# Recognition of a bacterial cupin by an antibody Fv

The target is a bacterial protein containing a cupin type-2 domain, and the sequence used here may be only one domain of it.

Target sequence: MKIISLSEYQQFSSEKMKKNNIFQTERFFCDVYCFEPGQEQKGHIHGEQDKVYLVLEGQGTFQVGAEKQVLGPGQGTMAPAGEEHGVKNHTNQRLKVLVFVAPNP

The binder is an antibody Fv, starting from these chains: VH: QVQLEQSGAEVKKPGSSVKVSCKASGPNPVIGNISWVRQAPGQGLEWMGRILANLGKTNYAQKFQGRVTFTADKSTATSYMELRSLKSEDTAVYYCARLVRLSEGWAFLVWGLGTTVTVSS VL: DIVMTQSPLSLPVIPGEPASISCRSSQSLVDGDGDNLLDWYLQKPGQSPQLLIYLASNRASGVPDRFSGSGSGTDFTLTISRVEAEDVGVYYCLQLLQRDHLTFGGGTKLEIK

The two are predicted to dock like this:
């Protein structure tokens, strides 16, 4: 049994959003995305992957296709393969998002 | 540590085919995302294509489309590259490389040692 | 295809001195996550390529800190702060933005004067 503690996977960068990998198999990976205020994951994606977002802390603006919504802790959304998606920390607080992507690239 | 073991050197005649193997070994051997890269004598690295074994998907560089086939055998954790209608210009070292997730993203951390294929009449 | 152009083609250096290698892409290598999908590999004489830098600036585990990567978008640089004899070989950049169609740069041969 692999057990992780999220507190060990929450590093930030002053230059851009940071991805912290917590689980990986041949089929999928799971990260915590960490955004300082104003940081973003720009709306553009390649390929045949579904991506799940689940907000752990803070608030952010999430884009899936043509829609944008503000999500906070305990809320999530999913970008199906081929859908443009992005996340912006529009707030003055840190944003932490659990991310699950399948299949692997 | 995972390793990629490639089949041995081959000498082929023009017009024939070659099939190079790439076996994953070590703890928990899985195929993963394998790219094939070749290097002609004195030349640079040339990407030939990839196989995503978990999806059964392949992508081939345009130059090789129609002449190359990638396959995989999950039971032996082995991927294969078959190049057909060989020409002297196909003389090269053929590498397999696995795309691996590192802390920030994906890169080719694991490479086979290469397989020399010589095409001569 | 994304064209990758490296310069110089050959780089003679004196051990202990810095070296710098350029890689330019025909289009931006920034993906939807804001990452520059540009790797650097070293192929020492008689060996397989080995990863040095990924995502333009991240050193792979075990790579000496004298190697650093910089740049973004279309222009990228690999810097060796103090060249050692073991650094000889051919350096390649690789774009991974097109996940189904990767392209290497033409290579830069680093050699001791």
């Amino acid at each position: 049994m692999k057990i992780i503690s999220l507190s060990e996977y929450q590093q930030f960068s002053s230059e851009k959003m940071k991805k912290n990998n917590i689980f990986q198999t041949e089929r999928f990976f799971c990260d915590v995305y960490c955004f300082e205020p104003g940081q973003e994951q720009k709306g553009h994606i390649h390929g045949e992957q579904d991506k799940v977002y689940l907000v752990l802390e803070g608030q952010g603006t999430f884009q899936v296709g043509a829609e944008k919504q503000v999500l906070g802790p305990g809320q999530g959304t999913m970008a199906p393969a081929g859908e443009e998606h992005g996340v912006k920390n529009h707030t003055n607080q840190r944003l932490k998002v659990l991310v699950f992507v399948a299949p692997n690239p | 540590q995972v390793q990629l073991e490639q089949s041995g050197a081959e000498v082929k005649k023009p017009g024939s085919s070659v099939k190079v193997s790439c076996k994953a070994s070590g703890p928990n051997p899985v195929i993963g995302n394998i790219s094939w890269v070749r290097q002609a004598p004195g030349q640079g690295l040339e990407w030939m294509g990839r196989i995503l074994a978990n999806l059964g998907k392949t992508n081939y560089a345009q130059k090789f489309q129609g002449r190359v086939t990638f396959t995989a055998d999950k039971s032996t954790a082995t991927s294969y590259m078959e190049l057909r209608s060989l020409k002297s210009e196909d003389t090269a070292v053929y590498y397999c490389a696995r795309l691996v997730r590192l802390s920030e993203g994906w890169a080719f951390l694991v490479w086979g040692l290469g397989t020399t294929v010589t095409v001569s009449s | 295809d994304i064209v990758m152009t490296q310069s110089p083609l050959s780089l003679p250096v004196i051990p202990g001195e810095p070296a710098s290698i350029s890689c330019r892409s025909s289009q931006s290598l920034v993906d939807g996550d804001g990452d520059n999908l540009l790797d650097w590999y070293l192929q020492k004489p008689g060996q397989s390529p080995q990863l040095l830098i990924y995502l333009a600036s991240n050193r792979a585990s075990g790579v000496p800190d004298r190697f650093s990567g910089s740049g973004s978008g279309t222009d990228f640089t690999l810097t060796i702060s103090r060249v050692e004899a073991e650094d000889v070989g051919v350096y390649y950049c690789l774009q991974l933005l097109q996940r189904d169609h990767l392209t290497f740069g033409g290579g830069t041969k680093l050699e001791i004067k």

The site spans strands and loops. It includes a lysine-rich stretch (K16, K18, K19), the neighbouring N21, Q24, F29 and D31, the acidic E26 and E48, and P103, N104 and P105 at the end of the chain. Binder residues are marked VH or VL, and unmarked residues belong to the target. Numbering runs sequentially along each chain and follows no antibody scheme.

All structures and binding effects described here are computed, not measured. Each variant is made from the working design, the best so far, and compared with it.

## Charged contacts in the heavy and light loops

The first variant is VH L52Y/R101F. VH L52, in CDR-H2, rests against P105, while VH R101, in CDR-H3, lies along N21, Q24 and F29 and forms a salt bridge with D31. The variant is predicted to bind much more weakly, and it cannot be placed reliably on the target. Phenylalanine cannot pair with D31 and tyrosine may crowd P105, so either could be responsible.

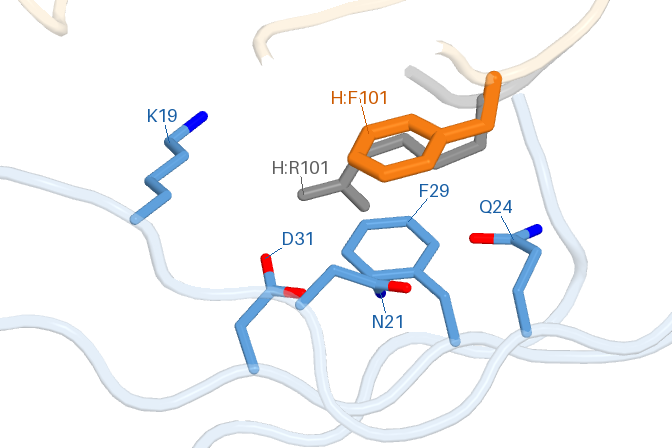
VH R101F is shown with target K19, N21, Q24, F29 and D31; in close-ups the old side chain is gray, the new one orange and the target's residues blue. The close-ups each come from a single predicted structure, whose polar contacts are dashed; the text follows the consensus of the predictions, so the two can differ.

VL D33T changes a CDR-L1 aspartate that lies against K19 and Q41, making a salt bridge to the first and a hydrogen bond to the second. Predicted binding stays about the same, and the aspartate is kept. Threonine touches M17, K19 and Q41 and hydrogen-bonds to K19, which suggests that a small polar group can stand in for the charge.

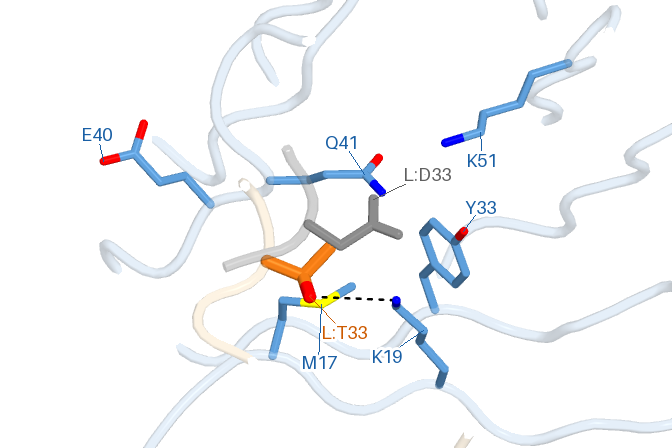
VL D33T is shown with target M17, K19, Y33, E40, Q41 and K51.

VH E104L with VL D33R replaces two acids, the CDR-H3 glutamate that pairs with K18 and the aspartate that pairs with K19. The pair is predicted to bind much more weakly. No dependable complex emerges. Removing both acids while bringing arginine toward the lysines is a plausible cause, though the two effects are not separated.

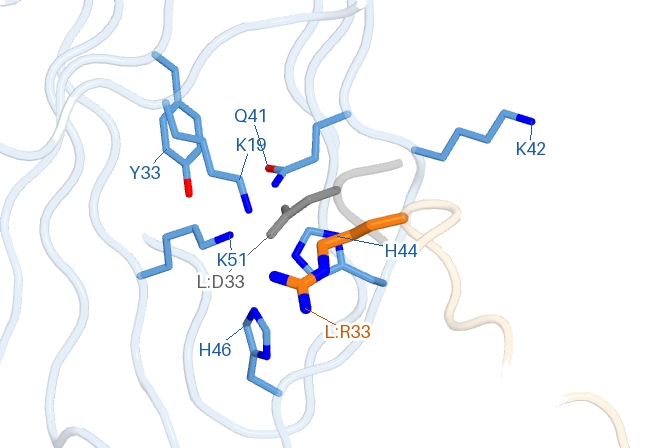
VL D33R is shown with target K19, Y33, Q41, K42, H44, H46 and K51.

In CDR-H2, VH K57R alters a lysine that lies against E48 and forms a salt bridge with it. There is little predicted change, so lysine stays. Arginine keeps the bridge, and either positive group appears to serve.

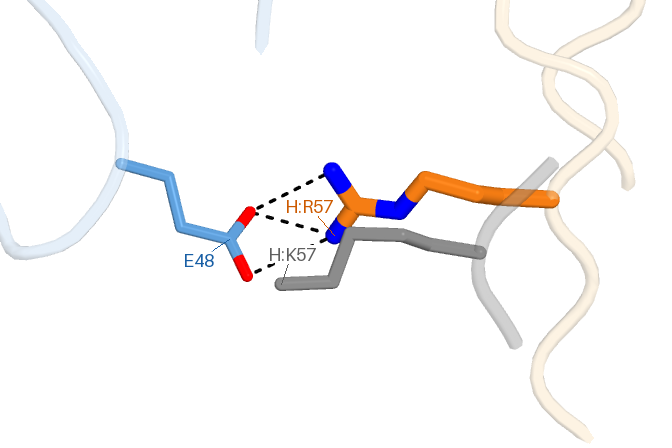
VH K57R is shown with target E48.

The next variant combines VH R50H/R101D with VL G32T/R99I. VH R50 grazes P105, VH R101 pairs with D31, VL G32 shares a backbone hydrogen bond with K42, and VL R99 hydrogen-bonds to Q49 and touches P105. This variant is predicted to bind far more weakly, and its position on the target is uncertain. An aspartate facing D31 should be repelled, but the other mutations may also contribute.

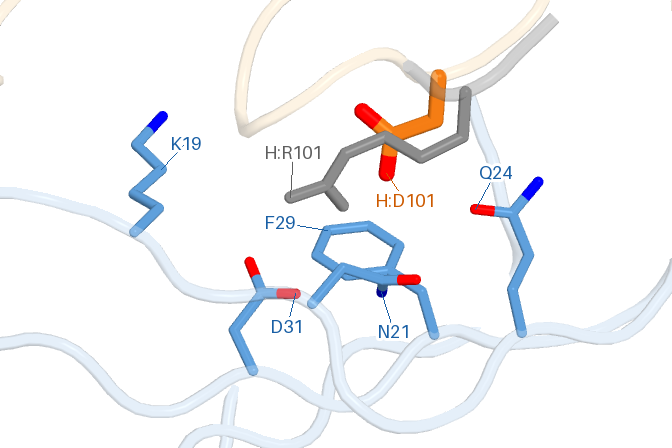
VH R101D, with the variant laid onto the earlier design's pose, is shown with target K19, N21, Q24, F29 and D31.

## The CDR-H3 tip and CDR-L1

VH W106L shrinks a tryptophan that covers F29, N104 and P105. The variant is predicted to bind about as tightly as the working design, which keeps tryptophan. Leucine reaches only P105, and VH N54 loses its hydrogen bond to the E26 backbone. Meanwhile VH L52 and VH L55 meet E48, and VH R98 pairs with E26, gains that may offset the losses.

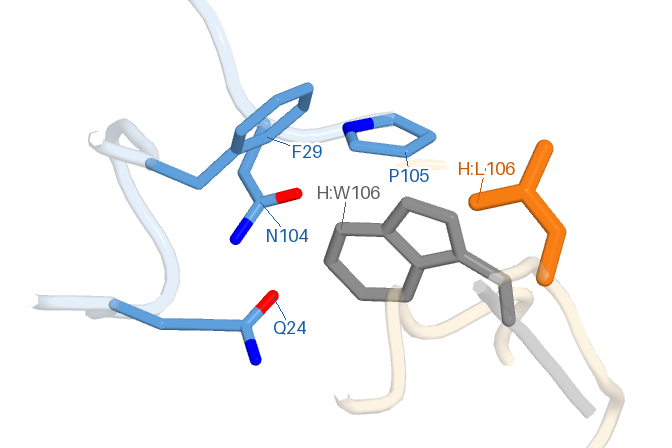
VH W106L is shown with target Q24, F29, N104 and P105.

VH E104I with VL G32R replaces the partner of K18 and the glycine whose backbone bonds to K42. Predicted binding hardly moves, and neither mutation is kept. The isoleucine only brushes K19. The arginine preserves the backbone bond and lies along Q41, K42 and H44, but comes close to the like charge of K51. Elsewhere VH L55 reaches E48, VH R98 pairs with E26, and VL D33 touches M17. The K18 bridge seems dispensable in this setting, perhaps because other contacts compensate.

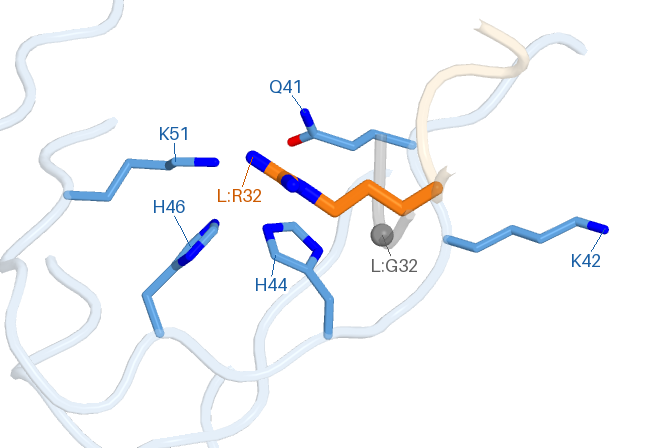
VL G32R is shown with target Q41, K42, H44, H46 and K51.

VL D35P removes an aspartate that forms salt bridges with both K16 and K19. The mutant is predicted to bind more weakly, with no trustworthy placement on the target. The lost charge is one likely reason, and proline may also distort CDR-L1 by restricting its backbone.

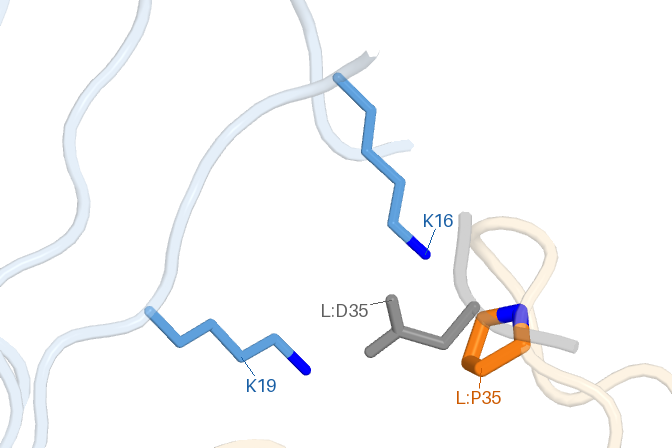
VL D35P is shown with target K16 and K19.

## CDR-H2 and the nearby target loops

VH L55I moves the branch point of a side chain that rests on P103. The variant is predicted to bind more tightly and becomes the working design. Isoleucine lies against E48 instead, and VH N54 gives up its hydrogen bond to the E26 backbone. The branch near the backbone may settle the loop differently, but the contacts do not clearly explain the gain.

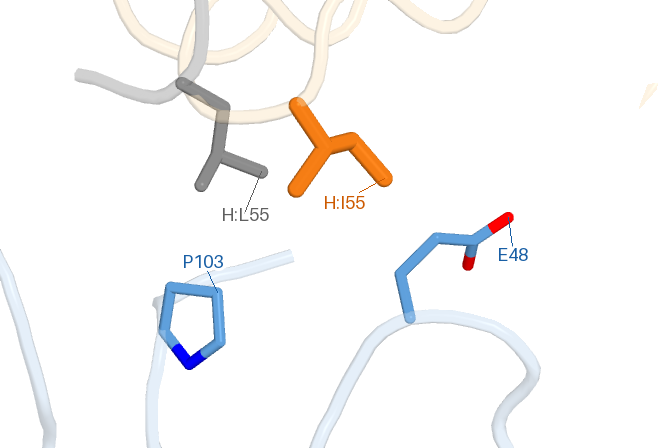
VH L55I is shown with target E48 and P103.

Next door, VH N54V replaces an asparagine that now hydrogen-bonds to the backbone of N104. This mutant too is predicted to bind more tightly, and it is carried forward. Valine nestles against E26 and R27, while VH R50 gains a salt bridge to E48 and VH I55 leaves that residue. Charged side chains have nonpolar stems, and covering them may be worth more than a hydrogen bond for which water competes.

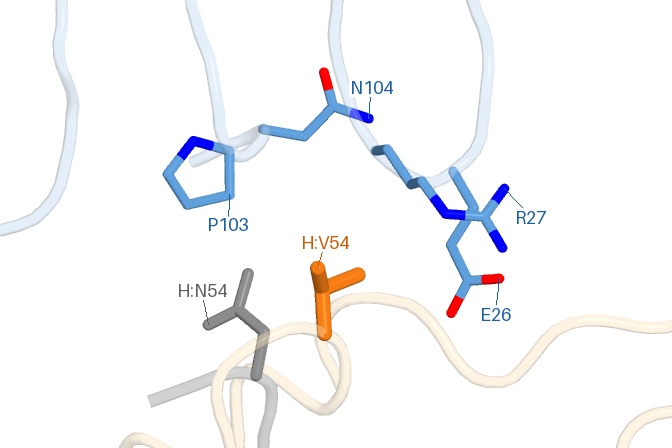
VH N54V is shown with target E26, R27, P103 and N104.

## CDR-H3 and the surface from D31 to P105

VH L52I/R101V comes together with VL D35E/R99N. VH L52 skims E48 and P103 through P105, and VH R101 contacts N21 and Q24 while pairing with D31. VL D35 pairs with K16, and VL R99 hydrogen-bonds to Q49. The combination is predicted to bind much more weakly, and no reliable arrangement is found. Valine has neither the reach nor the charge to engage D31, though its share of the loss is unknown.

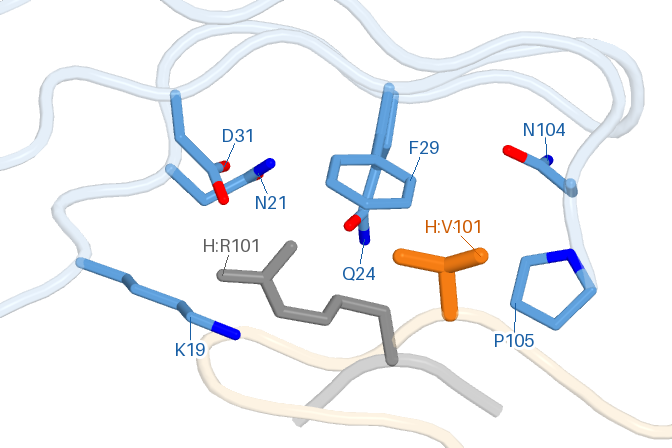
VH R101V is shown with target K19, N21, Q24, F29, D31, N104 and P105.

VH L99Y enlarges a residue that only grazes P105. Predicted binding is essentially unchanged, and leucine stays. Tyrosine does settle against the proline, but CDR-H2 trades contacts: VH L52 and VH I55 gain E48, VH V54 moves from R27 to P103, and VH I55 leaves P103. The exchanges may simply cancel.

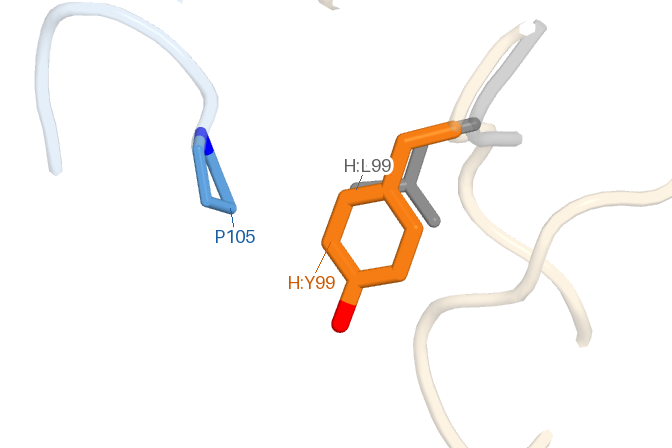
VH L99Y is shown with target P105.

VH R101Q changes only the arginine that touches N21 and Q24 and pairs with D31. On its own, this mutant is predicted to bind much more weakly. Glutamine retains just the Q24 contact, and VH W106 loses its own contact with Q24. A neutral amide apparently cannot replace the salt bridge.

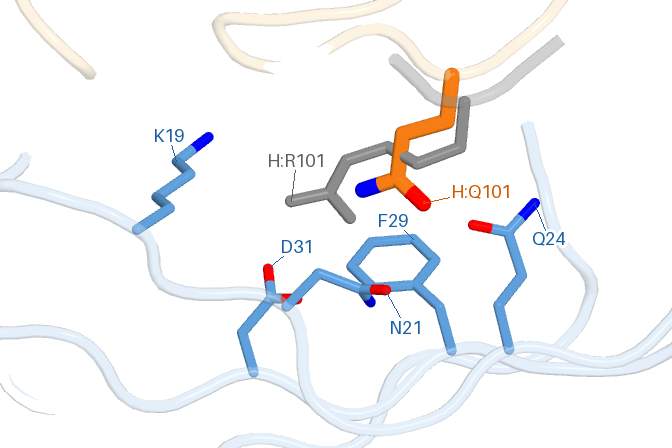
VH R101Q is shown with target K19, N21, Q24, F29 and D31.

VH R101K puts lysine in place of the same partner of D31. It is predicted to bind more weakly, though the loss is smaller than with glutamine. Lysine keeps the salt bridge, lies along N21, Q24 and F29, and hydrogen-bonds to Q24 through its backbone. VH I55 gains E48, while VH W106 again leaves Q24. Charge thus seems to supply only part of what is needed, and arginine's flat guanidinium group may fit and bond better than lysine's amine.

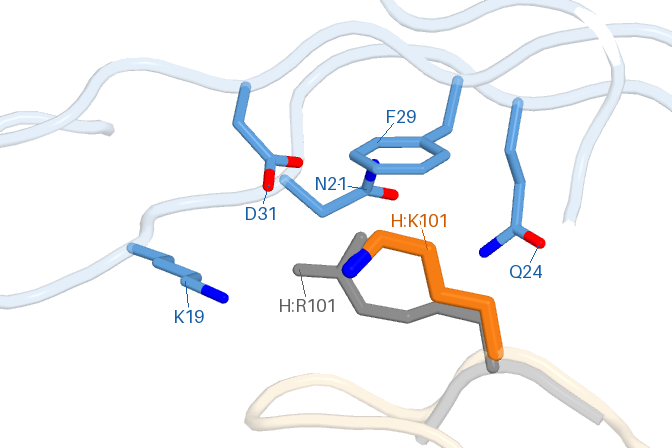
VH R101K is shown with target K19, N21, Q24, F29 and D31.

VH R101A cuts the side chain that spans N21, Q24 and D31 down to a methyl group. The result is predicted to bind far more weakly, so arginine remains. Alanine touches only Q24. Together, the single mutants suggest that positive charge matters most here and that its shape matters too.

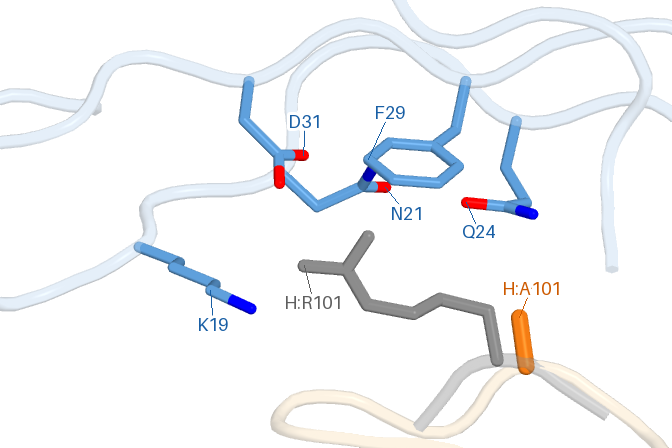
VH R101A is shown with target K19, N21, Q24, F29 and D31.

## The first CDR of each chain

VH I31L with VL V30L alters two peripheral residues. The isoleucine brushes E26, and the valine has no lasting contact with the target. The pair is predicted to bind more tightly, and both mutations enter the working design. Neither leucine touches the target consistently, while VH I55 gains E48 and VH W106 loses Q24. An effect on loop shape is possible, but the contacts leave the gain unexplained.

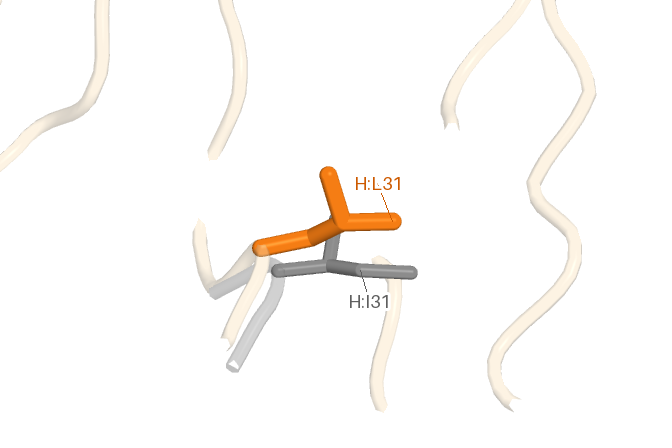
VH I31L is shown, with no target residue close enough to be drawn.

## The loops around E48 and P105

VH L52D/I55W/R101H/E104I changes CDR-H2 and CDR-H3 together. VH L52 lightly touches E48, Q49 and P103 through P105, and VH I55 rests on E48 and P103. VH R101 and VH E104 pair with D31 and K18, respectively. The variant is predicted to bind much more weakly and cannot be positioned with confidence. Histidine is short and mostly neutral, so a cost at D31 would fit the single mutants. Aspartate near E48 and the bulk of tryptophan could add to it.

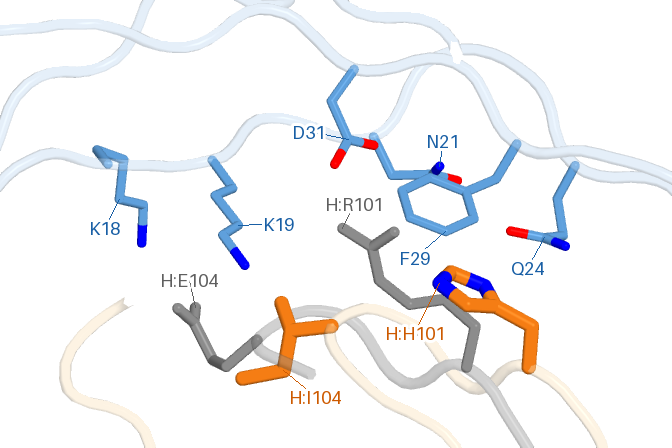
VH R101H/E104I is shown with target K18, K19, N21, Q24, F29 and D31.

VH N33T/L52I/F108L is combined with VL R99Y. VH N33 rests on P105, VH L52 has the same light contacts, VH F108 makes no stable contact with the target, and VL R99 hydrogen-bonds to Q49. This variant is predicted to bind more tightly, and all its mutations are kept.

VH T33 touches P105 and hydrogen-bonds to its backbone, VH I52 sits against E48 and P103, and VH L108 stays clear of the target. VL Y99 and the unchanged VH L99 both close on P105. VH E104 adds contact with K18 and a backbone hydrogen bond to K19, while VH R50 and VH I55 let go of E48. A snugger enclosure of the prolines is a plausible reason, though no single mutation can be credited.

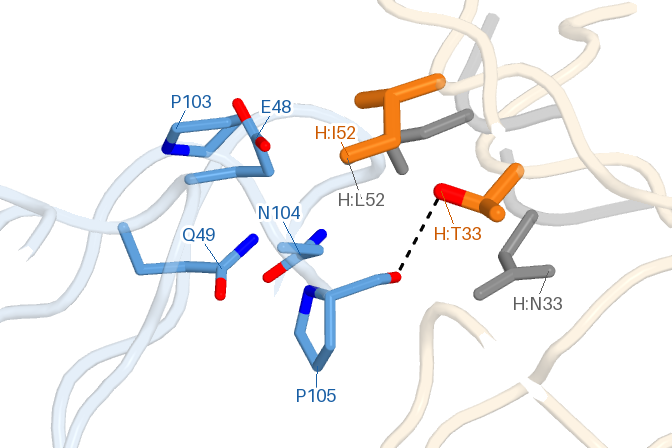
VH N33T/L52I is shown with target E48, Q49, P103, N104 and P105.

## The interface as a whole

That last variant is the best design overall, carrying VH I31L/N33T/L52I/N54V/L55I/F108L and VL V30L/R99Y. It is predicted to bind much more tightly than the starting Fv, and its interface is modelled with confidence.

Final design: VH: QVQLEQSGAEVKKPGSSVKVSCKASGPNPVLGTISWVRQAPGQGLEWMGRIIAVIGKTNYAQKFQGRVTFTADKSTATSYMELRSLKSEDTAVYYCARLVRLSEGWALLVWGLGTTVTVSS VL: DIVMTQSPLSLPVIPGEPASISCRSSQSLLDGDGDNLLDWYLQKPGQSPQLLIYLASNRASGVPDRFSGSGSGTDFTLTISRVEAEDVGVYYCLQLLQYDHLTFGGGTKLEIK

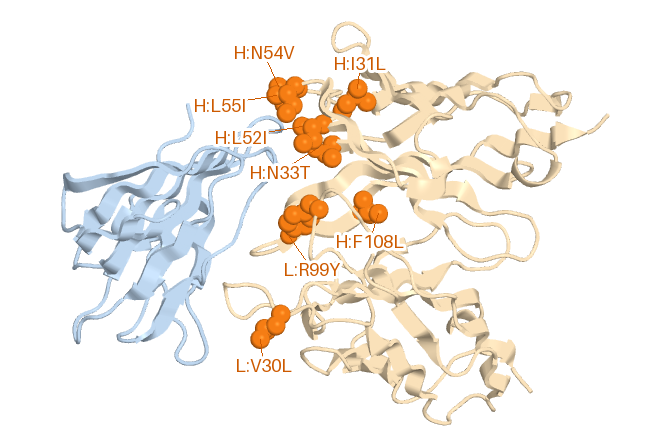
The final complex is shown with the target pale blue, the binder pale orange and the side chains that differ from the start as orange spheres.

The predictions favor arginine at VH 101 above all, reaching past N21 and Q24 to D31. Toward the target's lysines they favor an acidic CDR-L1, with aspartate at VL 35 and either aspartate or threonine at VL 33. VH E104 pairs with K18 but seems less essential, and either lysine or arginine at VH 57 serves E48.

Around R27 and P103, the predictions favor compact, branched, nonpolar side chains: valine at VH 54 and isoleucine at VH 55. Isoleucine at VH 52, threonine at VH 33 and tyrosine at VL 99 complete the surface around the prolines, though they are supported only as part of a group. P105 also meets VH L99 and VH W106, where side-chain size makes little predicted difference.

The predictions argue against replacing VH R101, even with lysine, and against proline at VL 35. With less certainty, they also disfavor arginine at VL 33 and tyrosine or aspartate at VH 52, each of which appears only alongside other mutations.